Editing an antibody Fv against the UPF0434 protein C7450_105185

The target, UPF0434 protein C7450_105185 from Pseudomonadota: MTNEPTSPANPASDEPSVAEGTRVDPKLLEILVCPLTKANLEYDAARQELISRPAKLAYPIRDGIPIMLPEEARSIE

The starting antibody, VH and VL: VH: QVQLVQSGAEVKKPGASVKVSCKAFGYTFTDSTIHWVRQAPGQGLEWVGWIEPDDGYTRYAQKFQGRVTMTRDTSISTAYMELSRLRSDDTAVYYCARYLLSRGGKQDWYWGQGTMVTVSS VL: DIQMTQSPSSVSASVGDRVTIACQASQSVSNYLNWYQQRPGKAPQLLIYKASNLHSGVPSRFSGSGSGTDFTLTINSLQPEDFATYYCQQLFNPPFTFGGGTKLEIK

Predicted starting complex, target first:
Amino acid sequence: MTNEPTSPANPASDEPSVAEGTRVDPKLLEILVCPLTKANLEYDAARQELISRPAKLAYPIRDGIPIMLPEEARSIE
Amino acid sequence: QVQLVQSGAEVKKPGASVKVSCKAFGYTFTDSTIHWVRQAPGQGLEWVGWIEPDDGYTRYAQKFQGRVTMTRDTSISTAYMELSRLRSDDTAVYYCARYLLSRGGKQDWYWGQGTMVTVSS
Amino acid sequence: DIQMTQSPSSVSASVGDRVTIACQASQSVSNYLNWYQQRPGKAPQLLIYKASNLHSGVPSRFSGSGSGTDFTLTINSLQPEDFATYYCQQLFNPPFTFGGGTKLEIK
């Protein structure tokens, strides 16, 4: 009987949904390429990023959706 | 070389809050994520959440939503985890762990020494 | 959440034995699965990442296999230092859940 409701606290964007909205579709990972280099991307699951080593960019994944915009990407290396 | 040094053990009463710190040495703090993992005595590992030190973005396991807050101070290369409304079953060792995916697809995981948090009446 | 089921919960074995530990995910995690070793009183240490890649410095008697939902960690020719608790963790999608652990004890 210990039901703890998800405490609302704050912005909805901080609450991961259980399955649908937060998961990366495996099919998407196979077809996405870097918009700058057209090279394959490396999935960094524990950071939720798609890495383009040639472009030195890491594209963020938000709520299971890749944000494939260079201006939103983290510079790496 | 890489080192994560956590704050000392804490003893708290139910209903209180605890804030654990994790100071990073030997790498550029904003290049890696910090994960928090806990382990109750004699029990397994439980993922609590992670923080992106670069922009402060966080993700928490659903079980801790509303009770945990992860923050960082990049000027002193330190991450924090605060857990509120403590219960006796929050008694655990709390670890911070640095994660980086390096060239060649190798994962780099380096763990702090752990912080014992004891919650008792 | 992806549930990780680890078996057995404990195993007794002798030095020189071969031990296999299983980990099952409630849904596919592709090959995004890590194995950790934890000695009493110590933080966990990475053994294997992405199902089958040995972490630097890990002896070759350790190996991992599997993909999707079913994974195994194998230790060939157990050494005294291998008696510890082993955990799997899926790293495909958050929350990055762990298995319940397998305690490997000397017989």

Antibody residues carry H: for heavy or L: for light, and target residues have no prefix. Numbering is sequential along each chain. All structures and binding effects here come from computation rather than measurement.

The site centres on the target's Glu42 to Glu49, two acidic strand segments joined by a loop carrying Ala46 and Arg47. At the start, Arg47 forms a salt bridge with H:Glu52 and lies against H:Thr33, H:Trp50 and H:Tyr99, while the light chain reaches Arg23, Pro26 and Tyr43. Each round edits the best design so far, called the template.

What does H:Leu101Arg do to affinity for the target?

Prediction: It lowers it sharply. This CDR-H3 leucine rests against Glu42 and Asp44. Arginine might seem a natural partner for two acids, yet the variant has no reliable modelled pose. Fit may matter more here than charge.

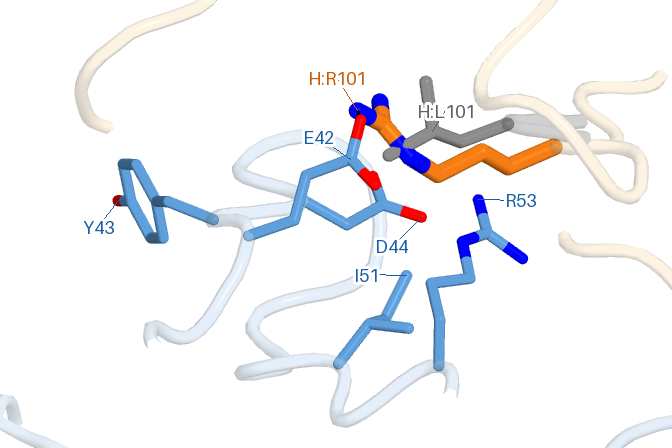
H:Leu101Arg near Glu42, Asp44 and Arg53, with the old side chain gray, the new one orange and target residues blue. Here and below, any dashes link polar atoms that lie close in one sampled model; the description keeps to bonds found in a majority of the models.

What is the net effect of H:Glu52Asn/H:Leu101Gly/L:Asn93Thr?

Prediction: A large loss in binding. Asparagine cannot keep the CDR-H2 salt bridge to Arg47, and glycine removes the leucine's packing surface. In CDR-L3, L:Asn93 normally touches Arg23 and hydrogen-bonds to the Val24 backbone. With no trustworthy new pose, we cannot apportion the loss.

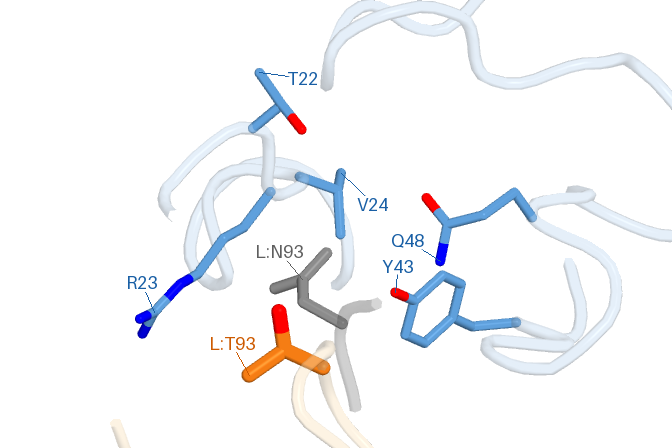
L:Asn93Thr near Arg23, Val24 and Tyr43.

Would H:Glu52Asn/H:Leu101Arg/H:Arg103Ser outcompete the template?

Prediction: No, plausibly it would lose. H:Arg103, in CDR-H3, only grazes Arg53 and Glu77, so suspicion falls on the missing glutamate and leucine. The pose is uncertain, and the contacts do not explain why the loss is milder than with H:Leu101Arg alone.

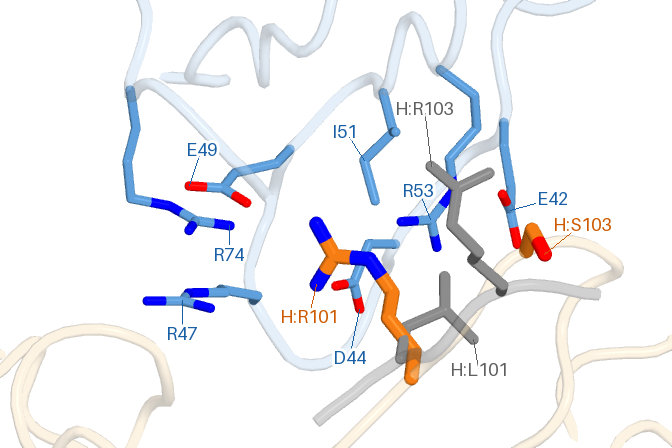
H:Leu101Arg/H:Arg103Ser laid onto the template's pose, with Glu42, Asp44 and Arg53.

Does H:Glu52Asn/H:Arg103Ser/L:Asn93Thr strengthen binding?

Prediction: No, binding gets weaker. The leucine stays, but there is still no dependable pose. Losing the charge facing Arg47 is a likely cause, though the change beside Val24 could also contribute.

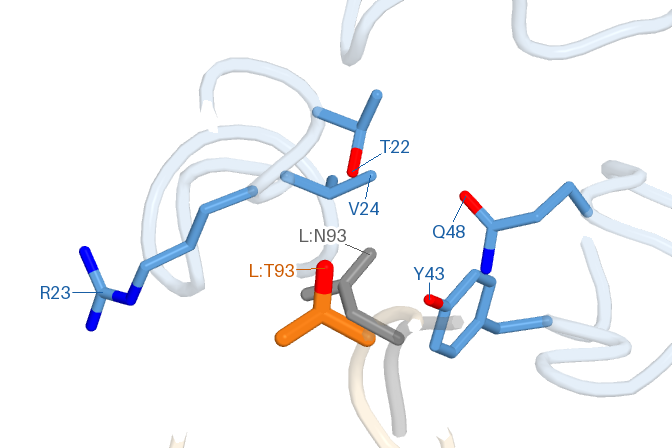
L:Asn93Thr with Thr22, Arg23, Val24 and Gln48.

Would we anticipate H:Arg103Ser alone binding less well than the template?

Prediction: No, comparable binding is anticipated. Serine still brushes Arg53 and gives up only a marginal contact with Glu77. This suggests that its companion edits cause the previous two losses. The starting design remains the template.

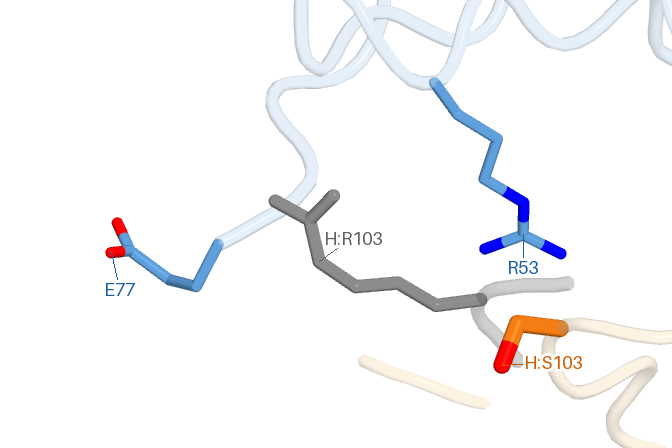
H:Arg103Ser with Arg53 and Glu77.

Is binding enhanced by H:Asp54Glu/H:Arg103Ser/L:Phe92Ile?

Prediction: Yes, enhanced. In CDR-H2, H:Asp54 hardly reaches Arg74, whereas glutamate, one carbon longer, settles against it. In CDR-L3, isoleucine keeps the Pro26 contact and the backbone hydrogen bond to Tyr43, but loses phenylalanine's packing against that tyrosine. L:Leu91 also loosens from Ala46. Extra reach toward a basic residue is a reasonable explanation, though it is not tested alone. All three edits enter the template.

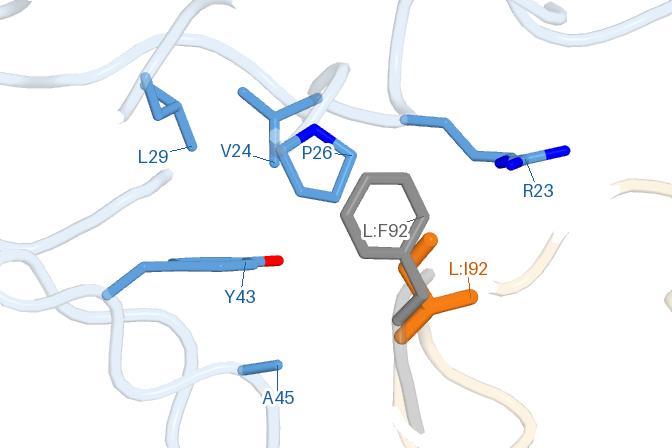
L:Phe92Ile near Pro26 and Tyr43.

What does H:Leu101Arg do to affinity in this new template?

Prediction: Again, it lowers it sharply. The leucine lies against Glu42 and Asp44 and now also makes a backbone hydrogen bond with Arg53. Arginine yields no convincing pose in this background either.

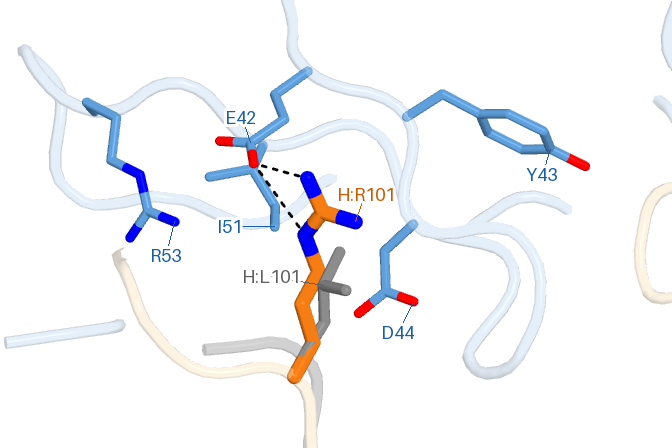
H:Leu101Arg with Glu42, Asp44, Ile51 and Arg53.

What is the net effect of H:Leu101His?

Prediction: A large loss in binding, with no settled pose. Histidine is shorter than arginine and mostly uncharged, but it is also polar. The position seems to suit an aliphatic side chain lying along the carbon portions of Glu42 and Asp44.

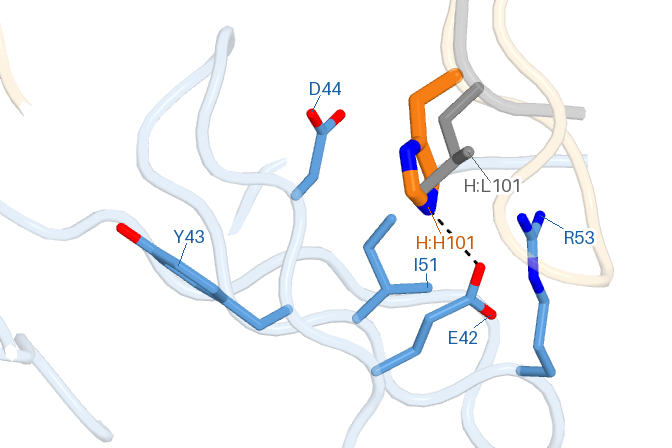
H:Leu101His near Glu42, Asp44 and Arg53.

Would H:Glu52Ala/H:Ser103Tyr outcompete the template?

Prediction: No, plausibly it would lose by a wide margin. Alanine removes the Arg47 salt bridge, and tyrosine adds bulk where serine skims Arg53. The variant cannot be placed reliably. Either edit could be responsible, but removing H:Glu52 again accompanies a loss, even though it should ease repulsion from nearby Glu49.

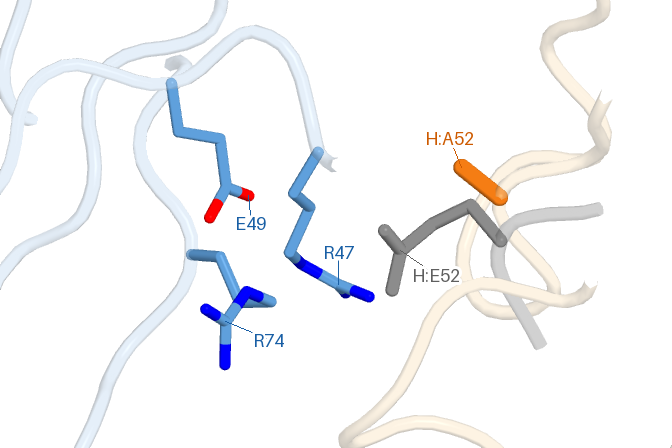
H:Glu52Ala with Arg47, Glu49 and Arg74.

Does H:Arg59Gln strengthen binding?

Prediction: Yes, it strengthens binding. This CDR-H2 arginine has no stable partner on the target, and glutamine only grazes Gln48, so the contacts explain little. Shedding an unpaired positive charge may help against a site bearing several arginines. The edit joins the template.

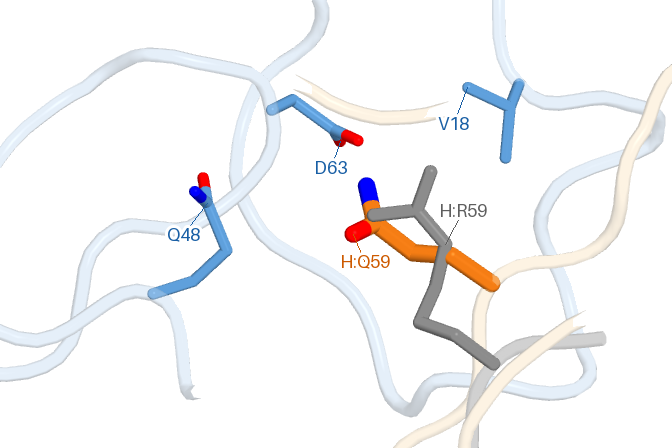
H:Arg59Gln with Val18, Gln48 and Asp63.

Would we anticipate H:Thr33Ala/L:Tyr32Glu binding less well than the template?

Prediction: No, we would anticipate much better binding. In CDR-H1, alanine keeps the Arg47 contact with less bulk. In CDR-L1, glutamate gives up tyrosine's contact with Tyr43 and finds no lasting replacement. The pose shifts: H:Tyr99 gains packing against Arg47, and framework residue H:Gln62 meets Pro16. Meanwhile H:Trp109 leaves Ala46, and L:Ile92 loses its hold on Pro26 and Tyr43. A smaller residue beside Arg47, a released light chain, or both may let the antibody seat better. Both edits are carried forward.

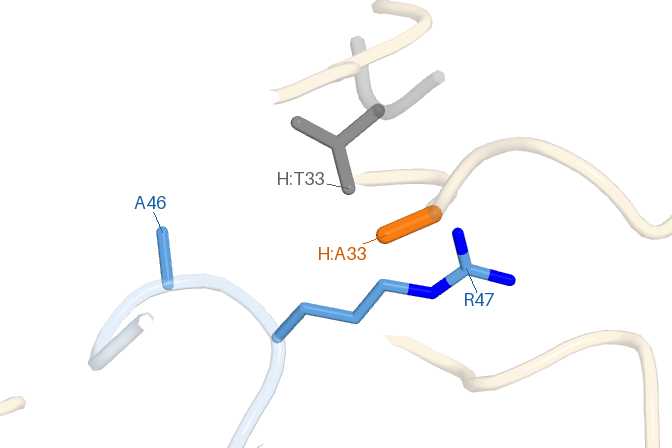
H:Thr33Ala beside Ala46 and Arg47.

Is binding enhanced by H:Tyr57Asp/H:Gln59Ser?

Prediction: No, greatly diminished. In the template's CDR-H2, H:Tyr57 lies against Arg62 and hydrogen-bonds to the Asp63 backbone, while H:Gln59 now meets Thr22. The shorter replacements probably cannot span those gaps, and aspartate may repel Asp63, although no firm pose confirms this.

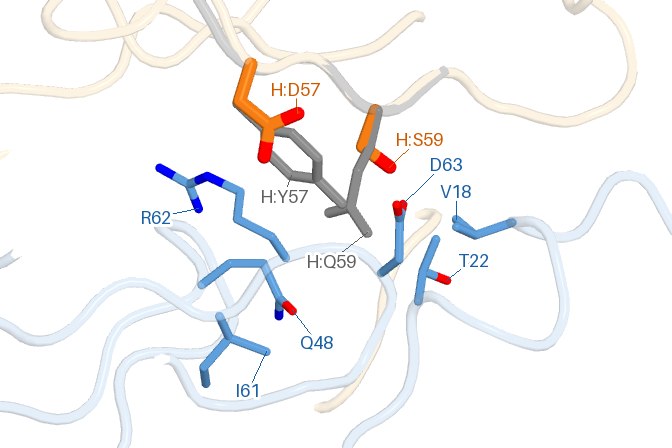
H:Tyr57Asp/H:Gln59Ser laid onto the template's pose, with Thr22, Arg62 and Asp63.

What does H:Tyr99Ala/L:Leu91Gly do to affinity?

Prediction: It lowers it steeply, leaving the pose unresolved. H:Tyr99, in CDR-H3, hydrogen-bonds to Asp44 and fits against Asp44, Ala46 and Arg47. L:Leu91, in CDR-L3, merely brushes Ala45 and Ala46. The tyrosine is the likelier source of the loss, though glycine could also loosen its loop.

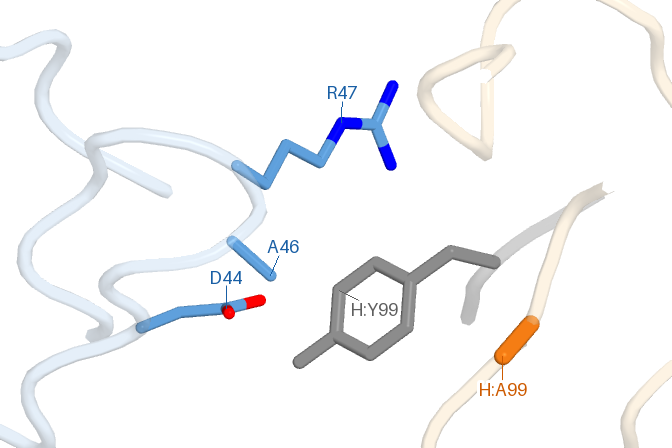
H:Tyr99Ala laid onto the template's pose, with Asp44, Ala46 and Arg47.

What is the net effect of H:Ala33Gln?

Prediction: A large loss in binding. Alanine and the earlier threonine both fit against Arg47, whereas glutamine gives no reliable pose. The space is probably too tight for a long side chain.

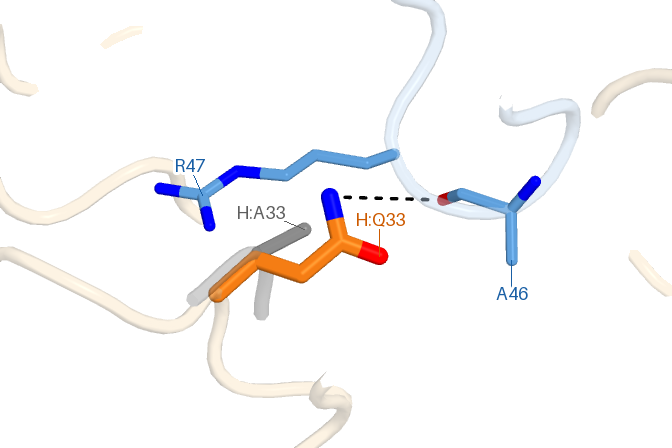
H:Ala33Gln beside Ala46 and Arg47.

Would H:Ala33Val/H:Glu52Lys/H:Gln59Arg outcompete the template?

Prediction: No, plausibly it would lose heavily. Valine adds bulk beside Arg47, lysine replaces that residue's acidic partner with a like charge, and arginine displaces the helpful glutamine by Thr22. No dependable pose emerges, and any of the three could contribute.

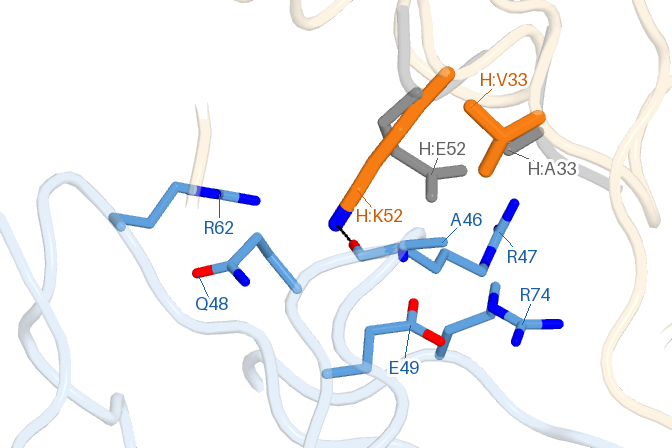
H:Glu52Lys/H:Ala33Val with Ala46, Arg47 and Glu49.

The best design carries H:Thr33Ala/H:Asp54Glu/H:Arg59Gln/H:Arg103Ser/L:Tyr32Glu/L:Phe92Ile. Its interface is modelled with confidence, and it is predicted to bind far better than the start.

Its sequence: VH: QVQLVQSGAEVKKPGASVKVSCKAFGYTFTDSAIHWVRQAPGQGLEWVGWIEPEDGYTQYAQKFQGRVTMTRDTSISTAYMELSRLRSDDTAVYYCARYLLSSGGKQDWYWGQGTMVTVSS VL: DIQMTQSPSSVSASVGDRVTIACQASQSVSNELNWYQQRPGKAPQLLIYKASNLHSGVPSRFSGSGSGTDFTLTINSLQPEDFATYYCQQLINPPFTFGGGTKLEIK

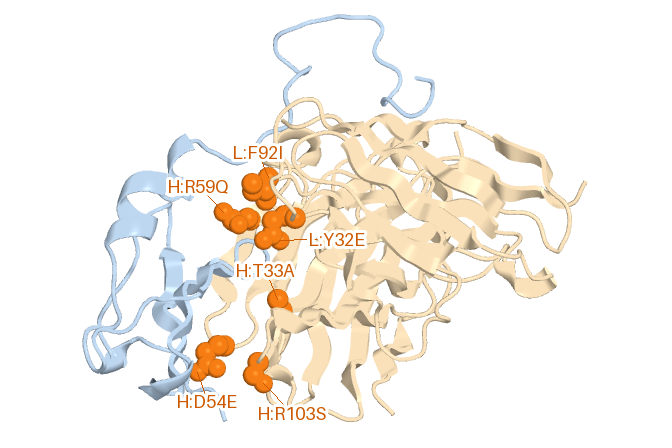
The whole final complex, with the target pale blue, the antibody pale orange and side chains that differ from the start as orange spheres.

What, then, does this target want? The predictions favor a close fit around Ala46 and Arg47: an acid at H:52, a small side chain at H:33, and aromatic walls from H:Tyr99 and the unedited H:Trp50 and L:Phe96, with H:His35 hydrogen-bonding to the Ala46 backbone. Over Glu42 and Asp44, they favor leucine at H:101.

Farther out, the favored design places H:Glu54 against Arg74, H:Asp55 and H:Tyr57 against Arg62, and neutral H:Gln59 against Thr22. Arginine at H:103 appears dispensable, as does the light chain's grip on Tyr43 once the pose shifts. The predictions argue against arginine or histidine at H:101, glutamine at H:33 and arginine at H:59. From combined edits only, they also discourage replacing H:Glu52 or trimming H:Tyr57 and H:Tyr99.